The target is a polyhydroxyalkanoic acid system family protein from Stenotrophomonas.

Target sequence: MSRLDIRHDHTHSPDVARSVIQEMVAKLGNSFPLKTEWVGDVLNFSGTGVKGLIELIPGQVHVTANLSFPASLMEDRVHGEIQRVLQEKLA

Starting binder: SNNGNEEENKEIARAIAALVFLILIIALIAGIAEGESPKDVVRSFIDIVEDEIEDVDDDNPEIKKLLKRQLKSLKKFLKELEEEEAES

Here is the predicted structure of the unmutated complex.
Amino acid sequence: MSRLDIRHDHTHSPDVARSVIQEMVAKLGNSFPLKTEWVGDVLNFSGTGVKGLIELIPGQVHVTANLSFPASLMEDRVHGEIQRVLQEKLA
Amino acid sequence: SNNGNEEENKEIARAIAALVFLILIIALIAGIAEGESPKDVVRSFIDIVEDEIEDVDDDNPEIKKLLKRQLKSLKKFLKELEEEEAES
């Protein structure tokens, strides 16, 4: 079992992100095999070989996930992609 | 190589699809937290998915099929975000 633990500092409130993600999950959930559930400011997620949470903290986003087979085969790639997304800002 | 490997390939494809969606969710959170518009984040992510489809090995066409289905859904979602902005 592999574990991801990633923190990203920011200067804006992610309240708009919550609304957009809720809309996206409602419209795309059948096409993507990832279940999500909001508990306060925490987004819980689970899928094939992946389970974790994203915390929307003032000034910071904190992602923790456990990867098991078969998702654990892609741990290094997933970790790199998440870091790239957080650092490069998808312009 | 047929029965066991076929089931494993389907599980791998589902895991990839789940991870793609997870990365999109993280990208939206990060982009919006940095002041980017949701449509710009989704547009950039669509380009990443298109590149991934070109890189996928033909050995498992189910991965390409899932990514193409995800791509169609993302483009539809982008169009809805653009309509929401135009209404304001």
């Amino acid at each position: 079992m592999s574990r991801l633990d990633i923190r990203h500092d920011h200067t804006h409130s992610p309240d708009v992100a919550r609304s957009v993600i809720q809309e996206m999950v409602a419209k795309l959930g059948n096409s993507f095999p990832l279940k999500t559930e909001w508990v306060g400011d925490v987004l819980n997620f689970s899928g094939t070989g992946v389970k974790g949470l994203i915390e929307l903290i003032p000034g910071q986003v904190h992602v923790t996930a456990n990867l098991s087979f078969p998702a654990s085969l892609m741990e290094d790639r997933v970790h790199g992609e998440i870091q790239r997304v957080l650092q490069e800002k998808l312009a | 190589s047929n029965n066991g490997n076929e089931e494993e390939n389907k599980e791998i494809a589902r895991a990839i699809a789940a991870l793609v969606f997870l990365i999109l969710i993280i990208a939206l959170i990060a982009g919006i937290a940095e002041g980017e518009s949701p449509k710009d984040v989704v547009r950039s992510f669509i380009d990443i998915v298109e590149d991934e489809i070109e890189d996928v090995d033909d050995d498992n066409p189910e991965i390409k099929k899932l990514l193409k289905r995800q791509l169609k859904s993302l483009k539809k979602f982008l169009k809805e975000l653009e309509e929401e902005e135009a209404e304001s």

All structures and binding changes described here are computational predictions, and none has been observed in an experiment.

## Mutant 1

With L24P+A33K+R69F, the modelled interaction gets far weaker than in the starting design, and no reliable complex is predicted. Originally, binder L24 rests on target M24, A33 meets target H10 and hydrogen bonds to H12, and R69 only grazes target S31. Proline tends to break a helix, making P24 a suspect, although the other mutations may contribute.

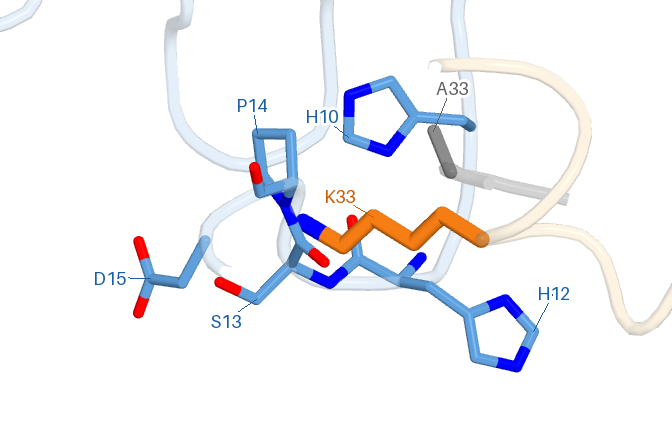
A33K laid onto the starting pose near target H10, H12 and P14, with the old side chain gray, the new one orange and target residues blue. These views use one predicted model apiece and draw its polar contacts as dashes; only those that persist from model to model count as bonds in the text.

## Mutant 2

A17L+A33N+P38V also makes the modelled interaction much weaker, leaving the binder's placement uncertain. Binder A17 originally lies against target P33, A33 against target H10, and P38 against target V20. Larger side chains may crowd the two alanine sites, and valine lacks the ring that fixes proline's backbone.

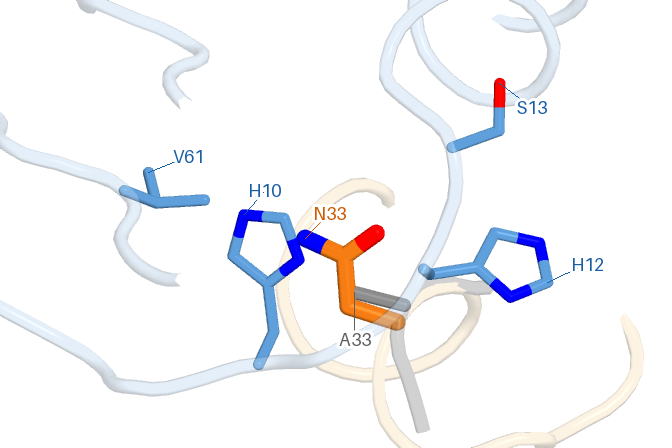
A33N beside target H10, H12, S13 and V61.

## Mutant 3

A33V+I48V leaves the modelled interaction about the same, so the starting design stays. Binder V33 still touches target H10 and keeps a backbone hydrogen bond to H12, suggesting that a somewhat larger nonpolar group is tolerated. Shortening binder I48 removes only a marginal contact with target L90.

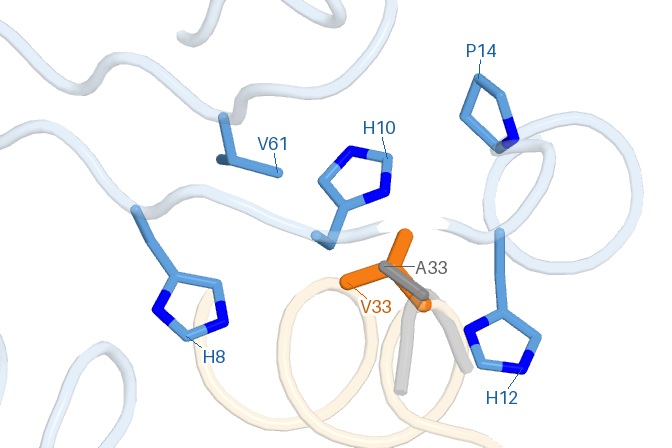
A33V among target H8, H10, H12 and P14.

## Mutant 4

The modelled interaction weakens sharply with E8L+I26L+Q70W, and no dependable binding arrangement emerges. Binder E8 starts against target F69, Q70 against target F32, and I26 among target V63, I82 and L86. Leucine branches at a different carbon from isoleucine and may fit that hydrophobic cluster poorly, though the bulky tryptophan could also be responsible.

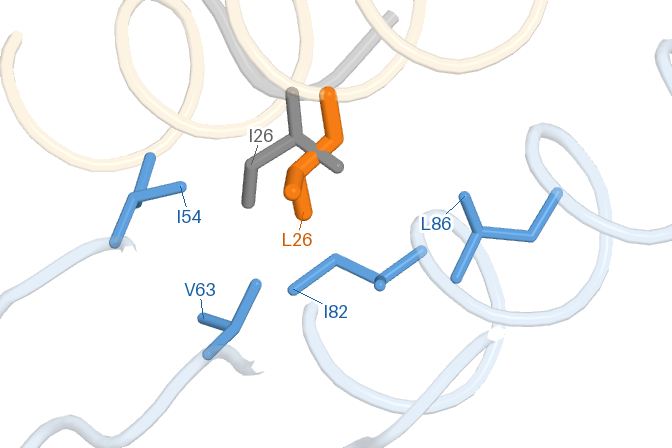
I26L with target I54, V63, I82 and L86.

## Mutant 5

P38L+E84I gives a far weaker modelled interaction, with no trustworthy complex. Binder E84 starts near target E23, so removing its charge might be expected to relieve repulsion. Any such benefit is outweighed, perhaps because replacing binder P38, which touches target V20, disturbs the beginning of the binder's second helix.

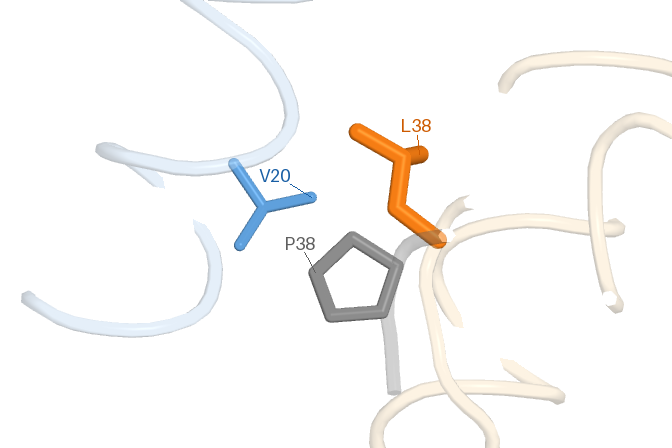
P38L next to target V20.

## Mutant 6

Under E34S+S44V+L74F, the modelled interaction gets weaker. Binder position 34 leaves target K89 and only skims target H8, H10 and H12, while F74 meets target F32 just as leucine does. Binder S44 originally touches target L90 and hydrogen bonds to the backbone of A91. Valine has no hydroxyl to make that bond, which may account for part of the loss.

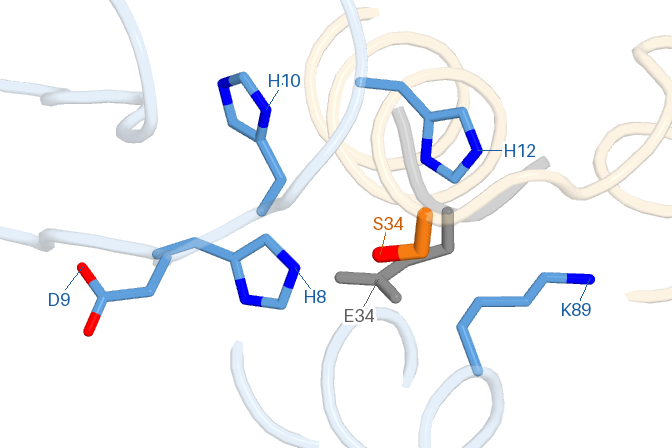
E34S near target H8, H10, H12 and K89.

## Mutant 7

A15E+I32M+A33L makes the modelled interaction far weaker, and the binder cannot be placed reliably. Binder A15 normally sits against target P70 and A71, where a long, charged glutamate would probably be hard to accommodate. The mutant also changes binder I32, which covers target V16, A17 and V20, and A33 beside target H10, so the cause is not isolated.

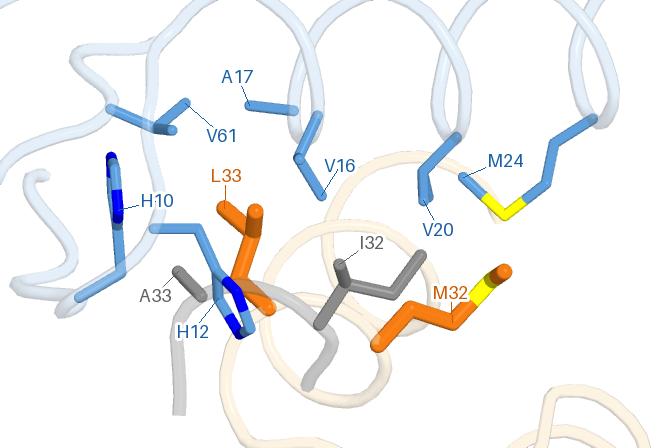
A33L and I32M with target H10, H12, V16, A17 and V20.

## Mutant 8

With A33L+D55E, the modelled interaction gets stronger, and this becomes the best design so far. Binder L33 keeps the contact with target H10 and a backbone hydrogen bond to H12, while its longer side chain reaches target H12, A17 and L90. Binder E55 just reaches target R77, an opposite charge.

Added nonpolar contact at position 33 is the likelier explanation, although the mutations are not tested separately. Since mutant 7 also carries A33L, its loss probably involves A15E or I32M.

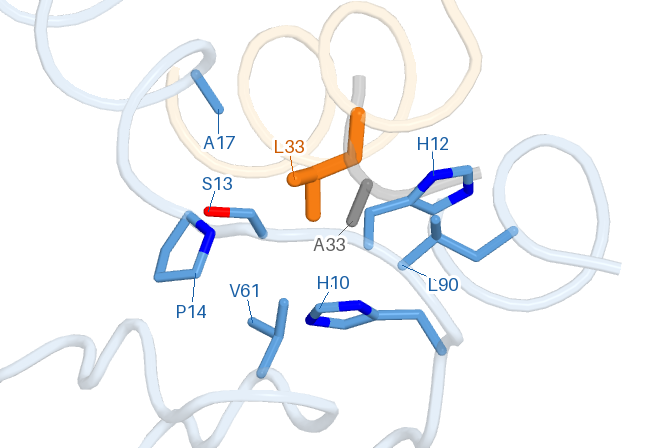
A33L among target H10, H12, A17 and L90.

## Mutant 9

L19N+L33K leaves the modelled interaction much weaker than in the best design so far, mutant 8, with no credible complex. Binder L19 lies among target V50, A71, M74 and V78, and L33 touches target A17 and L90 as well as the histidines. Polar or charged groups in such places would probably shed water without finding enough replacement partners.

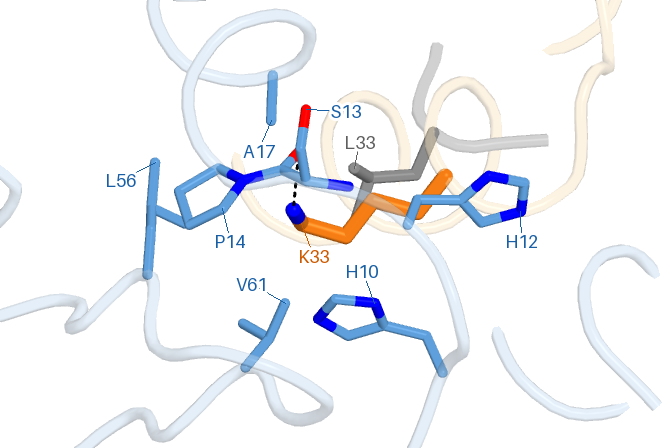
L33K near target H10, H12, P14 and A17.

## Mutant 10

F21Y+V56M produces no real change in the modelled interaction and is not kept. Binder F21 touches target V25, L28, G29, F32 and L34, whereas tyrosine retains only L28 and F32. Binder position 56 loses a faint contact with target R77. Shedding these contacts costs little, which hints that phenylalanine's exact fit is not essential.

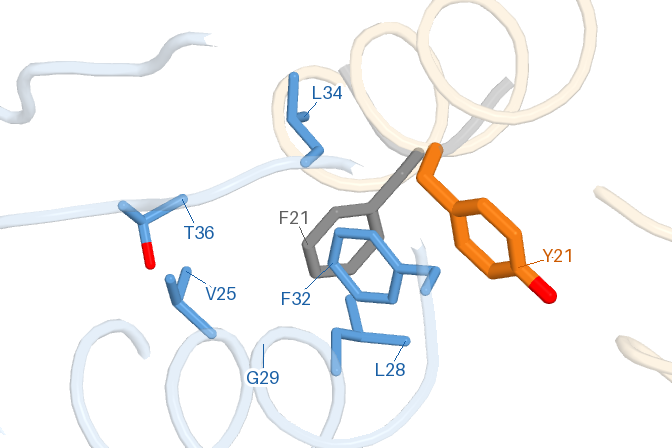
F21Y with target V25, L28, G29, F32 and L34.

## Mutant 11

The modelled interaction gets weaker with L22F+E36A. Binder F22 keeps leucine's contact with target F45 and adds V63, A65 and I82, but binder A18, I25 and L33 each lose contact elsewhere. Alanine at binder position 36 also gives up the salt bridge to target K89. Either the missing charge pair or displacement by the larger ring could outweigh the added packing.

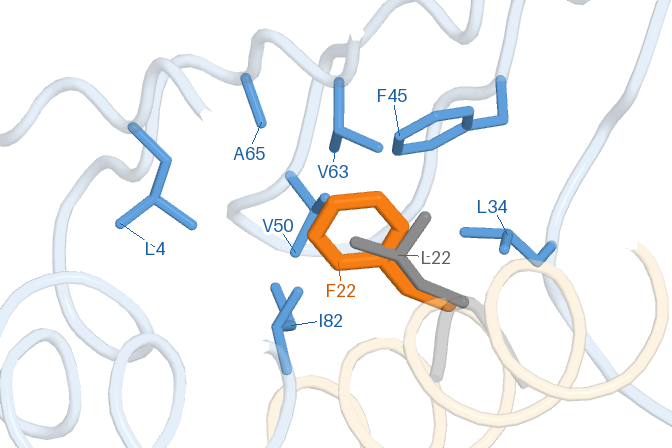
L22F among target F45, V63, A65 and I82.

## Mutant 12

E11M+I25R weakens the modelled interaction greatly, and no settled complex is predicted. Binder E11 lies against target T48, and I25 against target V25 and L43. Arginine would bring a large charged group into those hydrophobic surroundings, making it the more plausible cause.

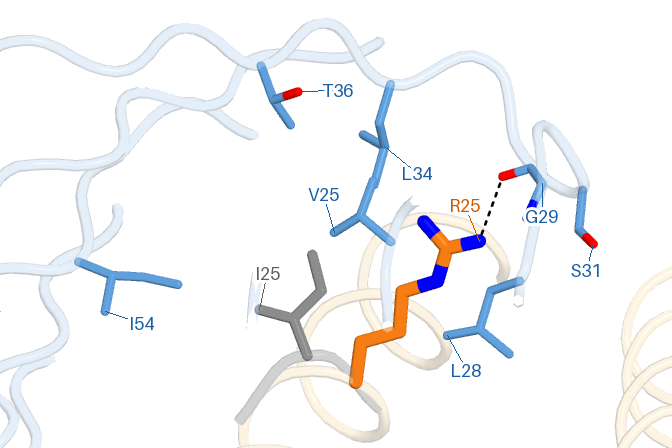
I25R near target V25, L28, L34 and I54.

## Mutant 13

For L28A+I32T+D57Y, the modelled interaction is weaker. Binder A28 still touches target M24, T32 shifts from target A17 and V20 to V16 and A17, and Y57 merely brushes target R77. The hydrogen bond from binder E34 to target H12 disappears. Offering less hydrophobic surface to this target helix probably contributes to the decline.

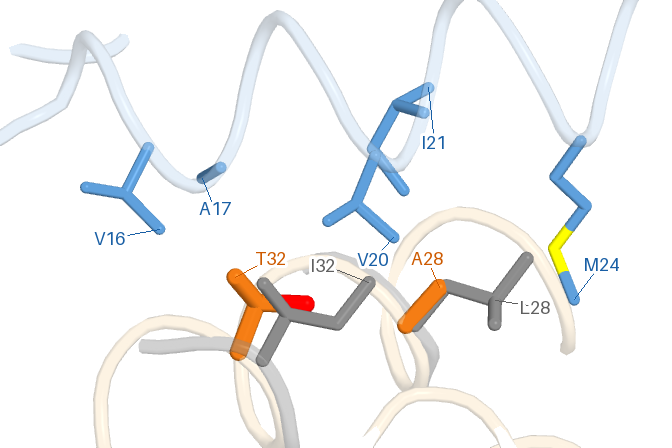
I32T and L28A facing target V16, A17, V20 and M24.

## Mutant 14

L19I+P38A+F77Y also yields a weaker modelled interaction. Binder I19 keeps target V50, A71 and V78 but loses M74, and A38 gives up proline's contact with target M24. Binder Y77 meets target M24, K27 and L28 just as phenylalanine does. The contact changes point toward positions 19 and 38, and show how even an isomer of leucine can fill a site differently.

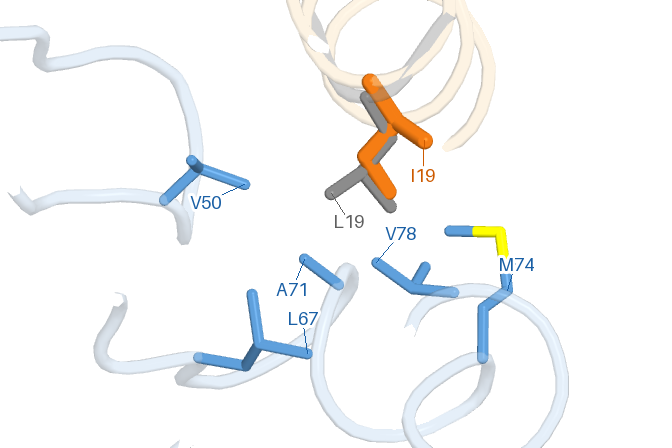
L19I among target V50, A71, M74 and V78.

## Mutant 15

With A27R+L28P+L33E, the modelled interaction becomes far weaker and the binding arrangement is unresolved. Binder A27 lies close to target V85 and K89, where arginine could meet a like charge. Proline at binder position 28 may distort the helix facing target M24, and glutamate replaces the nonpolar side chain reaching target A17 and L90. Any of these could be damaging.

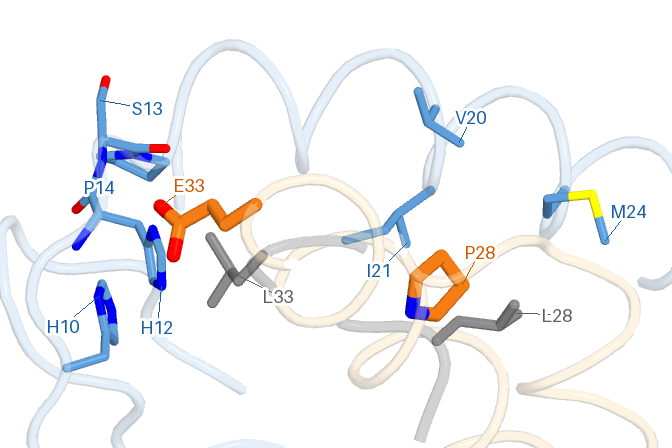
L33E and L28P laid onto the earlier design's pose, near target H10, H12, V20 and M24.

## Mutant 16

A far weaker modelled interaction follows L22Y+E52D, again without a reliable complex. Binder L22 touches target F45, and tyrosine would add both bulk and a hydroxyl to this nonpolar site. Binder E52 forms a salt bridge with target R77, which the shorter aspartate may struggle to reach.

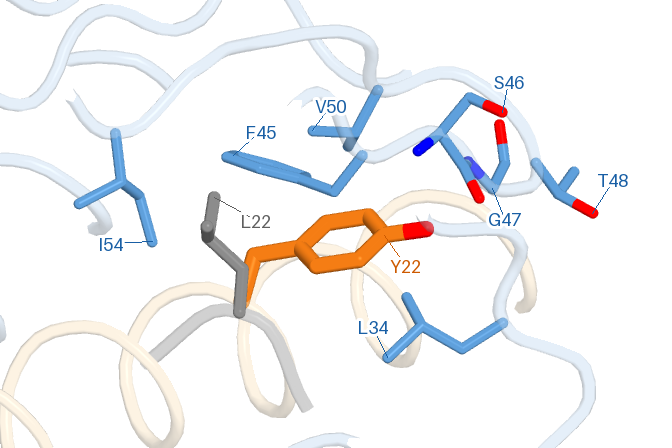
L22Y near target L34, F45, V50 and I54.

## Mutant 17

I25M+E52K makes the modelled interaction weaker. Binder M25 adds target L28, L34 and F45 to its contacts with V25 and L43, while binder A15, A17 and A18 lose contacts. Binder K52 no longer engages the target, and carries the same charge as its former partner R77. As in mutant 11, broader packing at one position accompanies a lost salt bridge and brings no net gain.

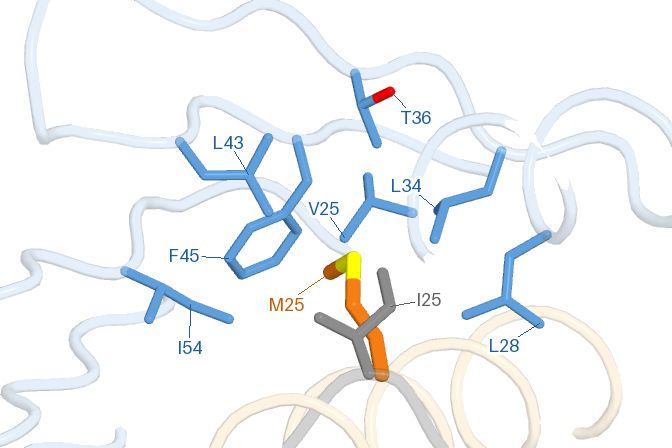
I25M among target V25, L28, L34, L43 and F45.

## Mutant 18

I26V+E34G+I48F makes the modelled interaction stronger, replacing mutant 8 as the best design so far. Binder V26 keeps target I82 and L86 but releases I54 and V63. Binder G34 loses glutamate's hydrogen bond to target H12 and most of its contact with K89 and L90, while F48 settles against target E81.

Elsewhere, binder L22, L24 and A30 gain contacts with target I82, F32 and L86, respectively. Smaller side chains may let the first helix seat differently, but with losses alongside the gains, the contacts do not clearly explain the improvement.

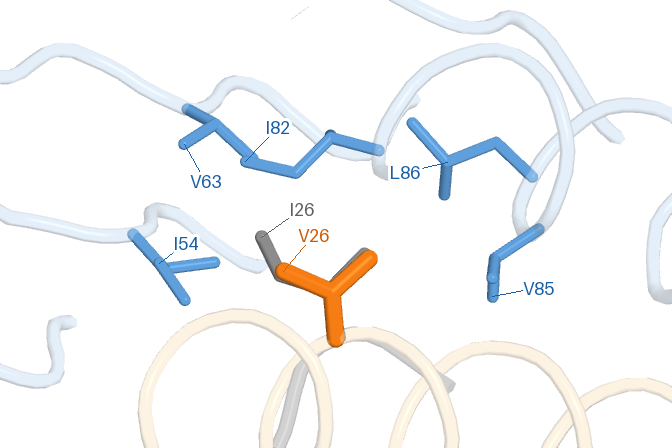
I26V with target I54, V63, I82 and L86.

## Mutant 19

The modelled interaction gets stronger with F21K+F45M, added to mutant 18, and both mutations are kept. Binder K21 retains phenylalanine's contacts with target L28 and L34, adds P33, and hydrogen bonds to the backbone of target G29, S31 and L34. Lysine seems to suit this site because its hydrocarbon stem can lie along nonpolar residues while its amino group reaches backbone carbonyls.

Binder M45 also touches target L28, whereas F45 has no lasting target contact, so either mutation may contribute.

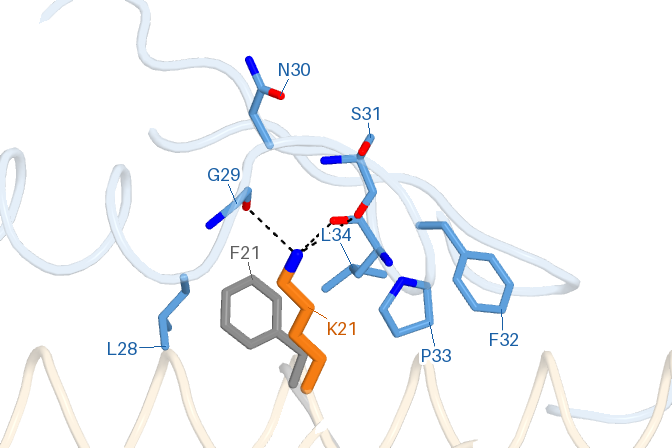
F21K beside target L28, G29, S31, P33 and L34.

## The resulting design

Mutant 19 is the best design overall, carrying F21K+I26V+A33L+E34G+F45M+I48F+D55E. Its modelled interaction is far stronger than that of the starting design, and its interface is predicted with confidence.

Final binder: SNNGNEEENKEIARAIAALVKLILIVALIAGILGGESPKDVVRSMIDFVEDEIEEVDDDNPEIKKLLKRQLKSLKKFLKELEEEEAES

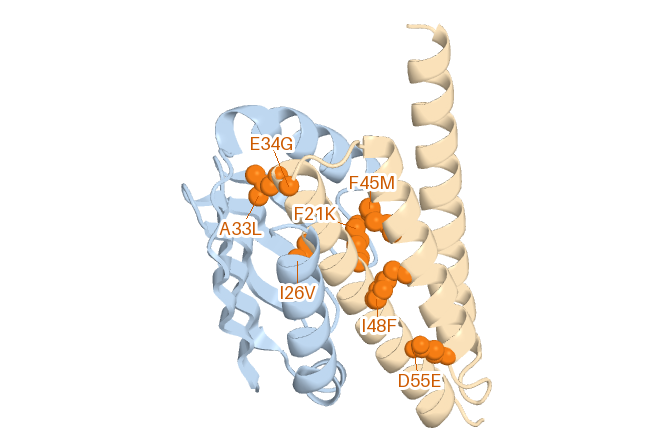
The whole final complex, with the target pale blue, the binder pale orange and the side chains that differ from the start as orange spheres.

## What the target wants

The predictions favor a largely hydrophobic first helix with side chains of well-matched size, although every inference about a single position comes from combined mutations. Binder L19 fits among target V50, A71, M74 and V78, L22 meets target L34, F45 and I82, and V26 touches target I82 and L86. Binder L28, I29 and I32 gather around target I21, with L33 reaching target P14 and I21 while hydrogen bonding to H12. Alanines at binder positions 15 and 17 suit the close approach to target P70 and P33.

Polar groups are favored where they have partners. Binder K21 engages the backbone of the target loop from G29 to L34. Salt bridges join binder E52 and E55 to target R77, binder E36 to target K89, and binder E84 to target K27.

The predictions argue against prolines within the first helix, replacing binder P38, aromatic rings at binder position 22, and charged or polar side chains at binder positions 15, 19, 25 and 33. They also discourage trading a salt bridge for extra bulk, since wider contact alone does not reliably strengthen the modelled interaction.